Biochemist: Our target is PqiC, a membrane integrity-associated transporter subunit from Gammaproteobacteria.

Its sequence is: MKKKLLRNLLPLALVLFAGCASSPPSRFYVLTPEASGKQLANTSDLTLGVGPVRLVAYLERPQIVSRDSANQIRVEEFERWGGTLEGNITWVLAENLSRLLGTGAVVTYPWERVVETDYQIALDIRRFDPGSDGQVQLSVQWRVIGKDGSALYAIERSEFSEPVAGSGFAAQVAAQSRVLARLSEAIAARIGVLRSGSRSLSDS

The starting minibinder, 69 residues long, is: SVERAVEYLLPRMNKRQQGAALAVLALARRNPDDDDAIDLATDLLRELVAQNKRVHRAYMDFLEREAQQ

Predicted starting complex, target first:
Amino acid sequence: MKKKLLRNLLPLALVLFAGCASSPPSRFYVLTPEASGKQLANTSDLTLGVGPVRLVAYLERPQIVSRDSANQIRVEEFERWGGTLEGNITWVLAENLSRLLGTGAVVTYPWERVVETDYQIALDIRRFDPGSDGQVQLSVQWRVIGKDGSALYAIERSEFSEPVAGSGFAAQVAAQSRVLARLSEAIAARIGVLRSGSRSLSDS
Amino acid sequence: SVERAVEYLLPRMNKRQQGAALAVLALARRNPDDDDAIDLATDLLRELVAQNKRVHRAYMDFLEREAQQ
């Protein structure tokens, strides 16, 4: 009985240890603000609202997405956004615009009702992924909305691209961060032009 | 081009307009082969110059000089 029982317990113990094997660990990626530190003149007193940022449905997921062809995407099981893609985009745009416009008064959607924004930037993102050509493509409609939603100052459709420099998902996410910097520069230029017009009556 | 237009207009602008014009120039320089970005920069420049009659006239003079070449 002792030898037969011990003999049977050893295979059972091996099965229990084998059951400790797990899936590969997920890797988590965040976007980074890549806009230059140079400020536009005469914008440091602005209060900006960034958002809402709406994603096309195929991007509304924790996994990183690549585009294999015009009608096919690849969804990565173990390469994921740290947080949400929407949240990463919102935060990076807010930081980029803060840097480019020289204002620390940048709030993200949703903000408290007491906050009064001079401009709100709302975005519909239609594409934001690398394609088979090694380029990250951003297709976005963005709007500049006046104080308290009083006016629609701009509706723009923009397309930007950046090459993926190197291999792997870190390089892909770095290119996505650079593409957002290009979008941020376009938004900042629009705000700069709007700002110069809105105060010319008092400064003429 | 946007770059040449901004260079011509900067001395004729106030500081607020100069800041905006430099942002428009930066947009165009970062995207020289991107037709959509150049169209946006051009539209922004037109909106900017329309804010001041003297600057708008200077822009029209610039465009006329470019057309004579």

Where does it sit?

Structural biologist: All the structures and binding outcomes here are computed predictions, with no assay behind them. The binder's second and third helices lie against a target helix near the C-terminus, covering the target's Ala186, Ala189 and Val193. Charged target residues border that patch, including Arg182, Glu185 and Arg190.

Biochemist: Does the binder bind better with p.Leu27Tyr?

Structural biologist: No, it's predicted to bind worse. Leu27, in the binder's second helix, rests on target Ala186, while the mutant has no reliable placement. The aromatic ring may be too bulky there.

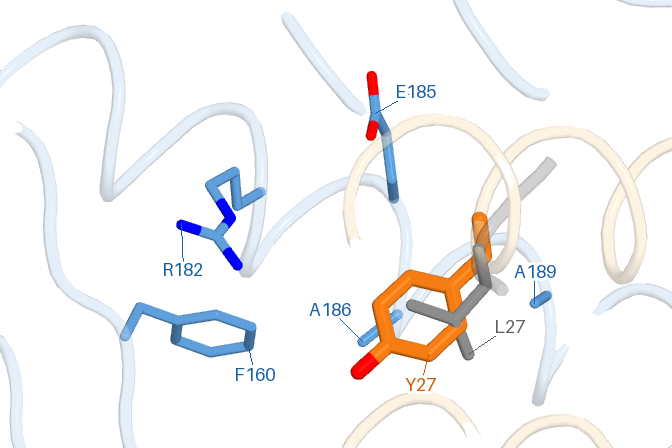
The p.Leu27Tyr swap, with the old side chain gray, the new one orange, and target residues including Ala186 and Ala189 blue. Each close-up shows one of several predicted models, with close polar atoms joined by dashes; only those that persist from model to model count as bonds in the text.

Biochemist: Would p.Leu40Met, in the third helix, hurt binding?

Structural biologist: No, it's actually expected to help. The leucine lies against target Glu156, whereas methionine reaches target Trp142 and Ala186. Its flexible chain probably fits that nonpolar surface better. This becomes the baseline, our best design so far.

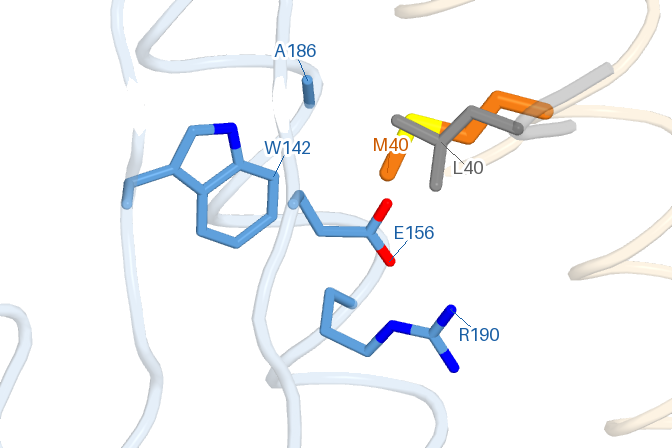
The p.Leu40Met swap beside target Trp142, Glu156 and Ala186.

Biochemist: Tell me whether p.Arg30Asp raises, lowers or preserves binding.

Structural biologist: It lowers predicted binding sharply. Arg30, in the binder's second helix, forms a salt bridge with target Glu185, and the mutant finds no convincing position. Replacing that attraction with repulsion may be more than this baseline can bear.

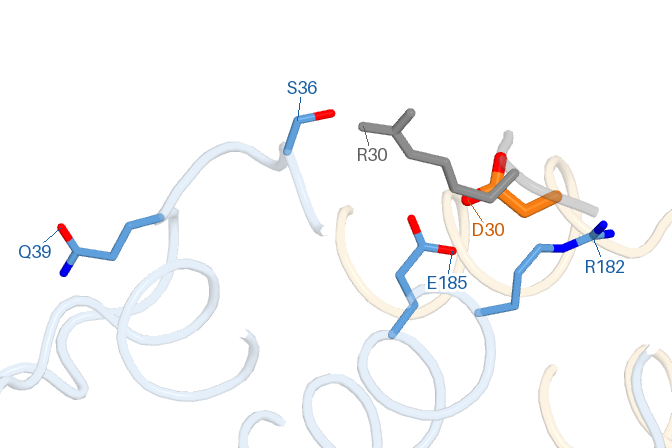
The p.Arg30Asp swap near target Arg182 and Glu185.

Biochemist: Does it bind better with p.Arg30Asp/p.Asp36Ser/p.Asp43Arg?

Structural biologist: No, the prediction is far worse. Binder Asp36 and Asp43, in the third helix, have no lasting target contacts, and changing them doesn't make up for losing Arg30. Again, no dependable complex emerges.

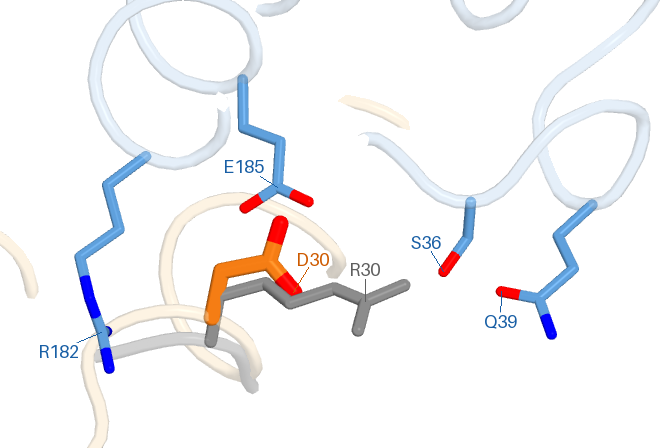
The p.Arg30Asp swap, overlaid on the baseline pose, near target Arg182 and Glu185.

Biochemist: Would p.Ala23Leu/p.Arg30Asp/p.Asp36Ser hurt how it sticks?

Structural biologist: No, it's predicted to help greatly, and all three swaps enter the baseline. In the second helix, binder Ala23 touches only target Ala189; leucine also reaches the target's Leu40, Ala41, Leu100 and Ala188. Binder Asp30 pairs with target Arg182, which loses its hydrogen bond to binder Asn31, though the aspartate also sits near negative target Glu185. Binder Ser36 just grazes target Glu159. I suspect that filling the hydrophobic pocket makes Asp30 tolerable, but no mutant isolates the leucine's share of the gain.

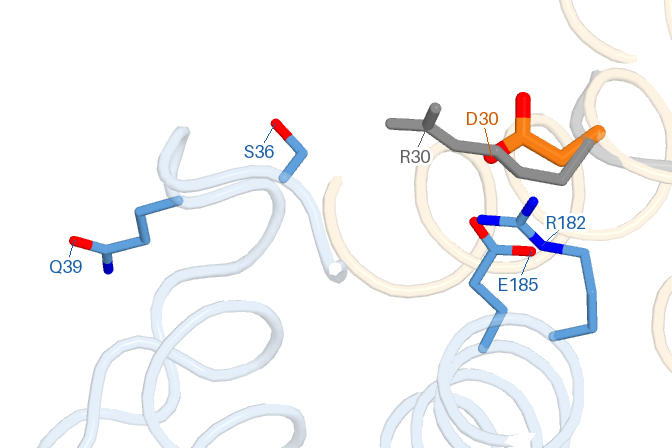
The p.Arg30Asp swap within this triple mutant, with target Arg182 and Glu185.

Biochemist: Does p.Leu44Gly raise, lower or preserve binding?

Structural biologist: It lowers modelled binding a great deal. From the third helix, leucine covers target Ala189, Arg190 and Val193; glycine scarcely reaches Val193. That probably leaves a central cavity, and glycine may also loosen the helix.

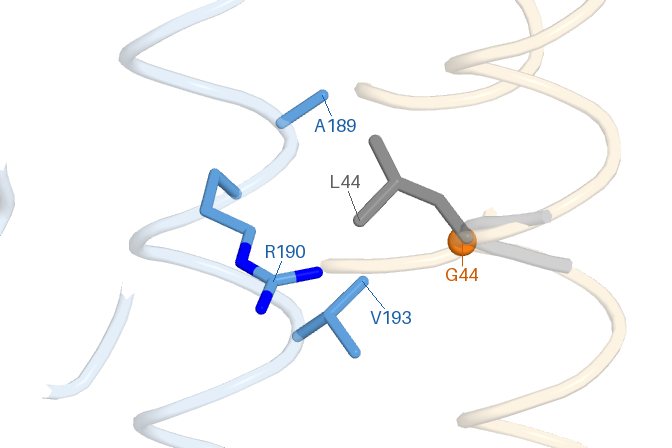
The p.Leu44Gly swap opposite target Ala189, Arg190 and Val193.

Biochemist: Is binding better with p.Leu23Ile/p.Ser36His/p.Leu44Phe?

Structural biologist: No, it's computed to be much worse. Both well-packed binder leucines change, along with the peripheral serine, and the mutant's position is uncertain. Isoleucine branches near the backbone and phenylalanine is larger, so either could fit poorly, but I can't apportion blame.

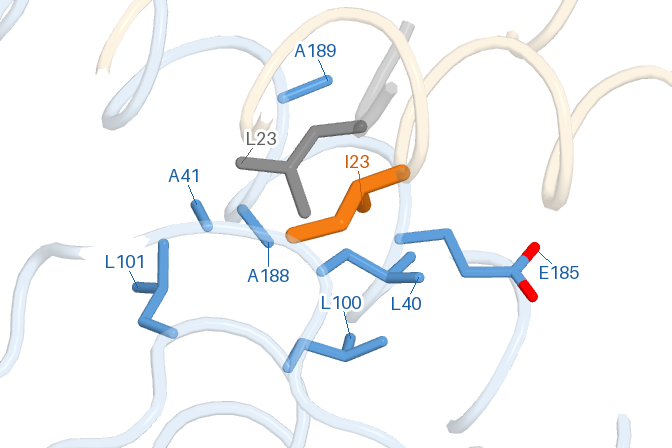
The p.Leu23Ile swap, overlaid on the baseline pose, among target Leu40, Leu100 and Ala189.

Biochemist: Would p.Lys15Glu hurt?

Structural biologist: No, no real effect is predicted, so the baseline stands. This second-helix lysine has no persistent partner, and glutamate only brushes target Asn42. The position seems too peripheral for charge to matter.

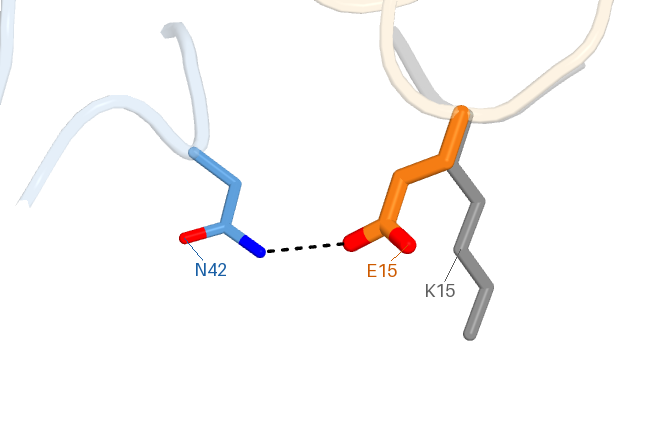
The p.Lys15Glu swap near target Asn42.

Biochemist: Is binding raised, lowered or preserved by p.Val24Ile/p.Asp43Arg/p.Asp61Glu?

Structural biologist: Preserved, by prediction, and none is kept. Binder Ile24 meets target Val193 more fully than valine does. Binder Arg43 gains a salt bridge to target Glu156 but approaches positive target Arg190, while position 61, in the fourth helix, stays out of contact. Meanwhile, binder Asp30 loses its salt bridge and binder Leu48 leaves Val193, so gains and losses may cancel.

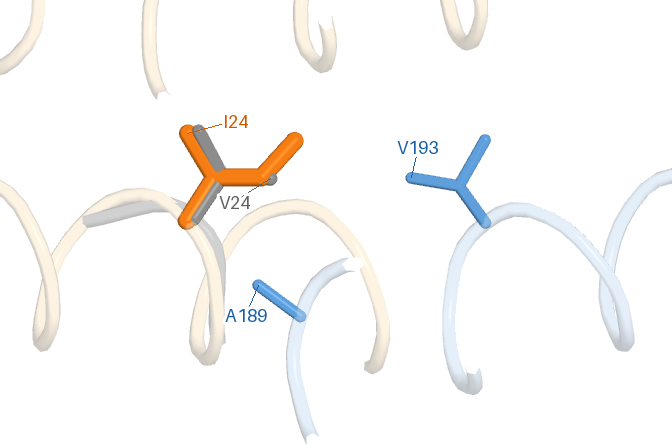
The p.Val24Ile swap beside target Ala189 and Val193.

Biochemist: Does p.Asn31Trp make it bind better?

Structural biologist: No, it's expected to bind worse. This loop asparagine leans on target Arg182; tryptophan adds target Ala181 and Glu185. Arg182 switches its salt bridge from binder Asp30 to Asp34, and binder Leu23 loses target Leu100. The large ring may win its contacts at its neighbours' expense.

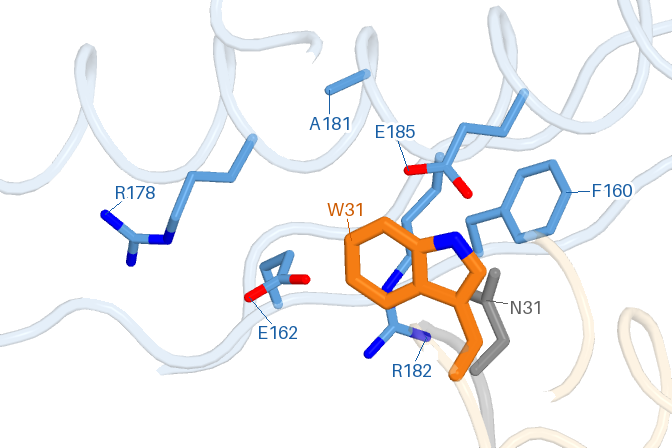
The p.Asn31Trp swap with target Ala181, Arg182 and Glu185.

Biochemist: Would p.Asp34Asn, in the same loop, weaken binding?

Structural biologist: No, it's predicted to help, and it joins the baseline. Aspartate only skims target Glu159 and Phe160, whereas asparagine hydrogen-bonds to the Glu159 backbone. An amide can donate a hydrogen bond, and shedding negative charge beside a glutamate plausibly helps too.

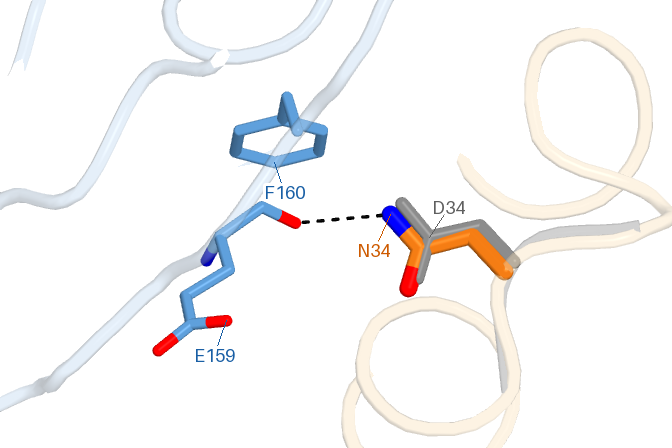
The p.Asp34Asn swap beside target Glu159 and Phe160.

Biochemist: Tell me whether p.Asp30Asn raises, lowers or preserves binding.

Structural biologist: It preserves computed binding, so Asp30 stays. Both side chains lie against target Arg182 and Glu185. Asparagine trades the Arg182 salt bridge for a hydrogen bond to Glu185 and removes a like-charge pairing, apparently an even exchange.

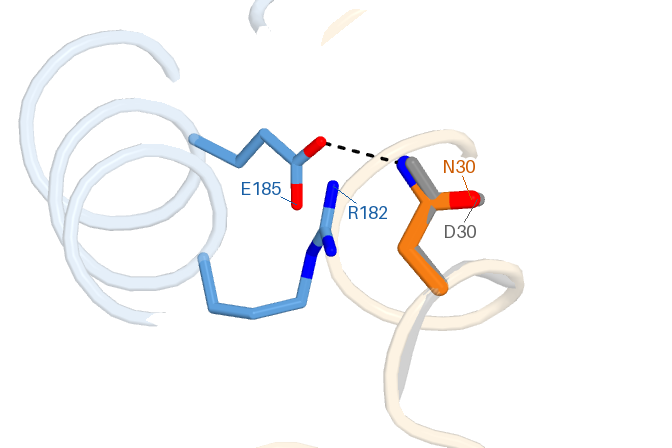
The p.Asp30Asn swap with target Arg182 and Glu185.

Biochemist: Does the binder do better with p.Leu23Lys?

Structural biologist: No, predicted binding is far worse. The binder sits differently, with lysine against target Val193 and outside the pocket that leucine fills. Burying a charge among those nonpolar residues is probably too costly.

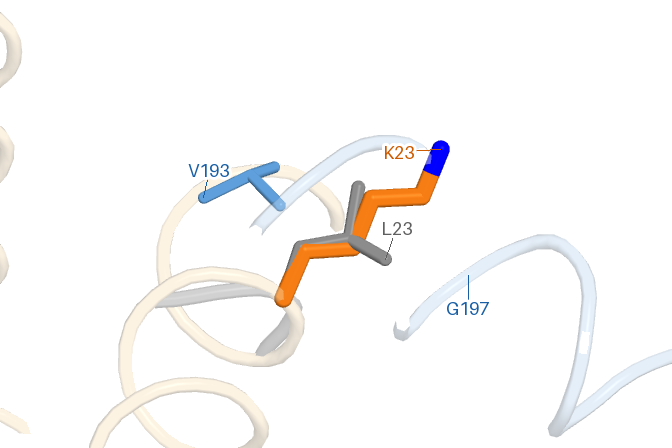
The p.Leu23Lys swap, with the baseline overlaid on the mutant pose, near target Val193 and Gly197.

Biochemist: Would p.Gly19Arg/p.Leu22Ile/p.Ala37Arg hurt?

Structural biologist: Yes, it's predicted to hurt. Binder positions 19 and 22 go from grazing target Leu40 to resting on it. Binder Ala37 hardly meets target Phe160, while arginine bonds to the target's Ser161 backbone and Glu162 but crowds its positive Arg182. Binder Asp30 loses packing against Arg182, as does binder Arg16 against target Arg199. Those costs may outweigh the additions, though no single swap can be blamed.

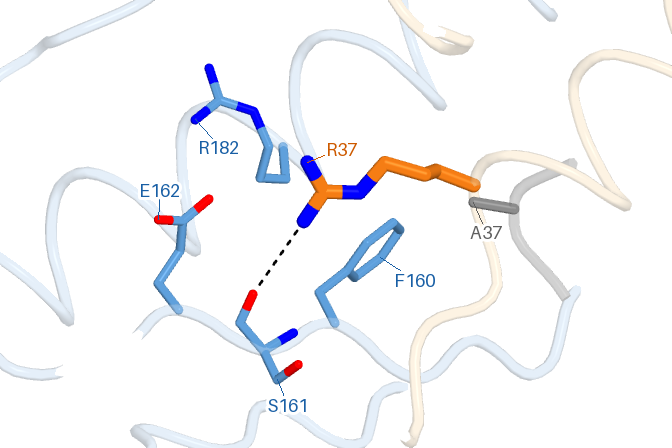
The p.Ala37Arg swap among target Phe160, Ser161, Glu162 and Arg182.

Biochemist: Does p.Leu48Lys raise, lower or preserve binding?

Structural biologist: It lowers expected binding severely. This third-helix leucine covers target Val193. With lysine, the binder shifts and the new charge lies near target Arg190, seemingly exchanging hydrophobic contact for repulsion.

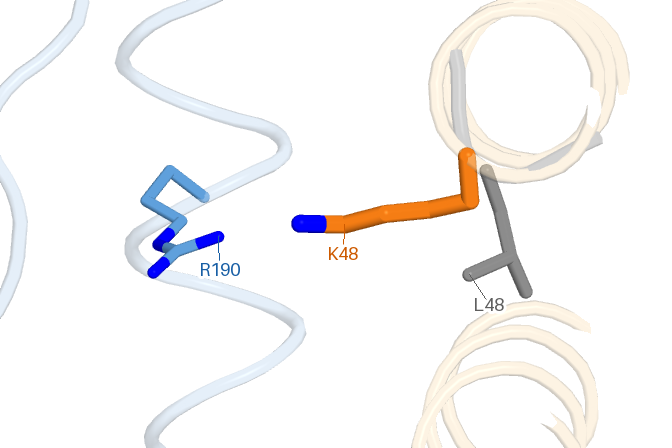
The p.Leu48Lys swap, with the baseline overlaid on the mutant pose, near target Arg190.

Biochemist: Does it bind better with p.Glu47Arg?

Structural biologist: No, it's modelled as far worse. The glutamate, also in the third helix, forms a salt bridge with target Arg190, and the mutant has no trustworthy placement. Two facing arginines would presumably repel.

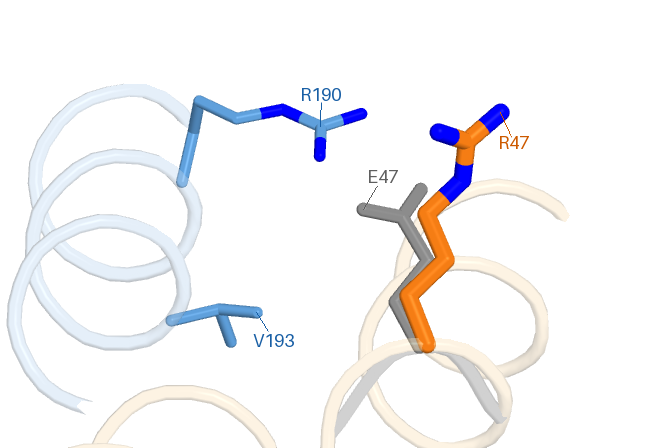
The p.Glu47Arg swap, overlaid on the baseline pose, beside target Arg190 and Val193.

Biochemist: Would p.Gly19Tyr/p.Leu27Arg/p.Asn31Trp hurt how it sticks?

Structural biologist: Yes, it's predicted to hurt badly. In the baseline, Gly19 skims target Leu40 and Ala41, Leu27 meets target Ala186, and Asn31 touches target Phe160 and Arg182. The mutant can't be placed reliably, so contacts don't identify a culprit. Added bulk and a charge over Ala186 are both plausible.

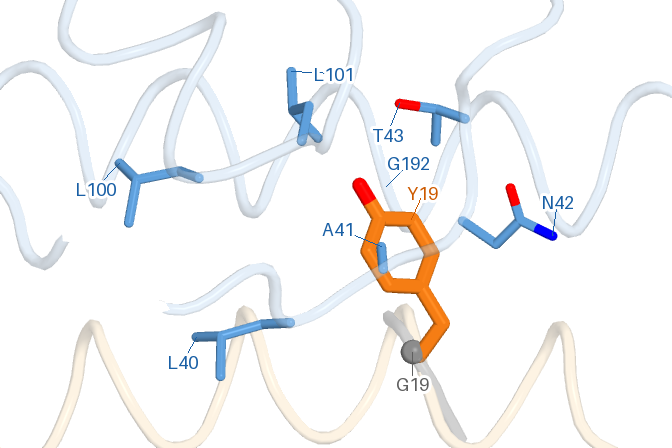
The p.Gly19Tyr swap, overlaid on the baseline pose, near target Leu40, Ala41 and Asn42.

Biochemist: Which design comes out best overall?

Structural biologist: The one carrying p.Ala23Leu/p.Arg30Asp/p.Asp34Asn/p.Asp36Ser/p.Leu40Met. Its interface is confidently modelled, and its predicted binding is far better than the starting design's.

Its sequence is: SVERAVEYLLPRMNKRQQGAALLVLALARDNPDNDSAIDMATDLLRELVAQNKRVHRAYMDFLEREAQQ

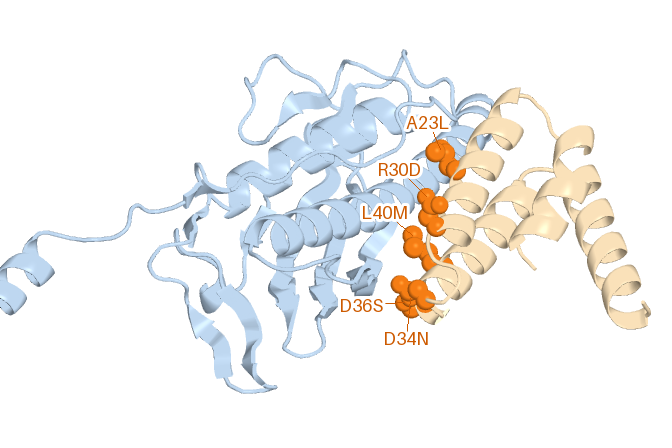
The final complex, with the target pale blue, the binder pale orange, and side chains that differ from the start as orange spheres.

Biochemist: So what does this target want from a binder?

Structural biologist: The predictions favor a closely fitted nonpolar centre. Binder Leu23 fills the pocket around target Leu100, binder Met40 reaches target Trp142, and binder Leu27, Leu44 and Leu48 cover the target helix from Ala186 to Val193.

Around that, they favor matched polar partners: an acid at binder position 47 facing target Arg190, and asparagine at 34 for the backbone of target Glu159. Binder position 30 depends on context. Aspartate is strongly disfavored in the designs with Ala23, but with Leu23 and Ser36 present, aspartate and asparagine serve about equally.

They disfavor positive charge at binder positions 23, 47 and 48, glycine at 44, and large aromatic rings at 27 or 31. Extra contacts at the rim bring no predicted gain in the mutants where established ones are lost.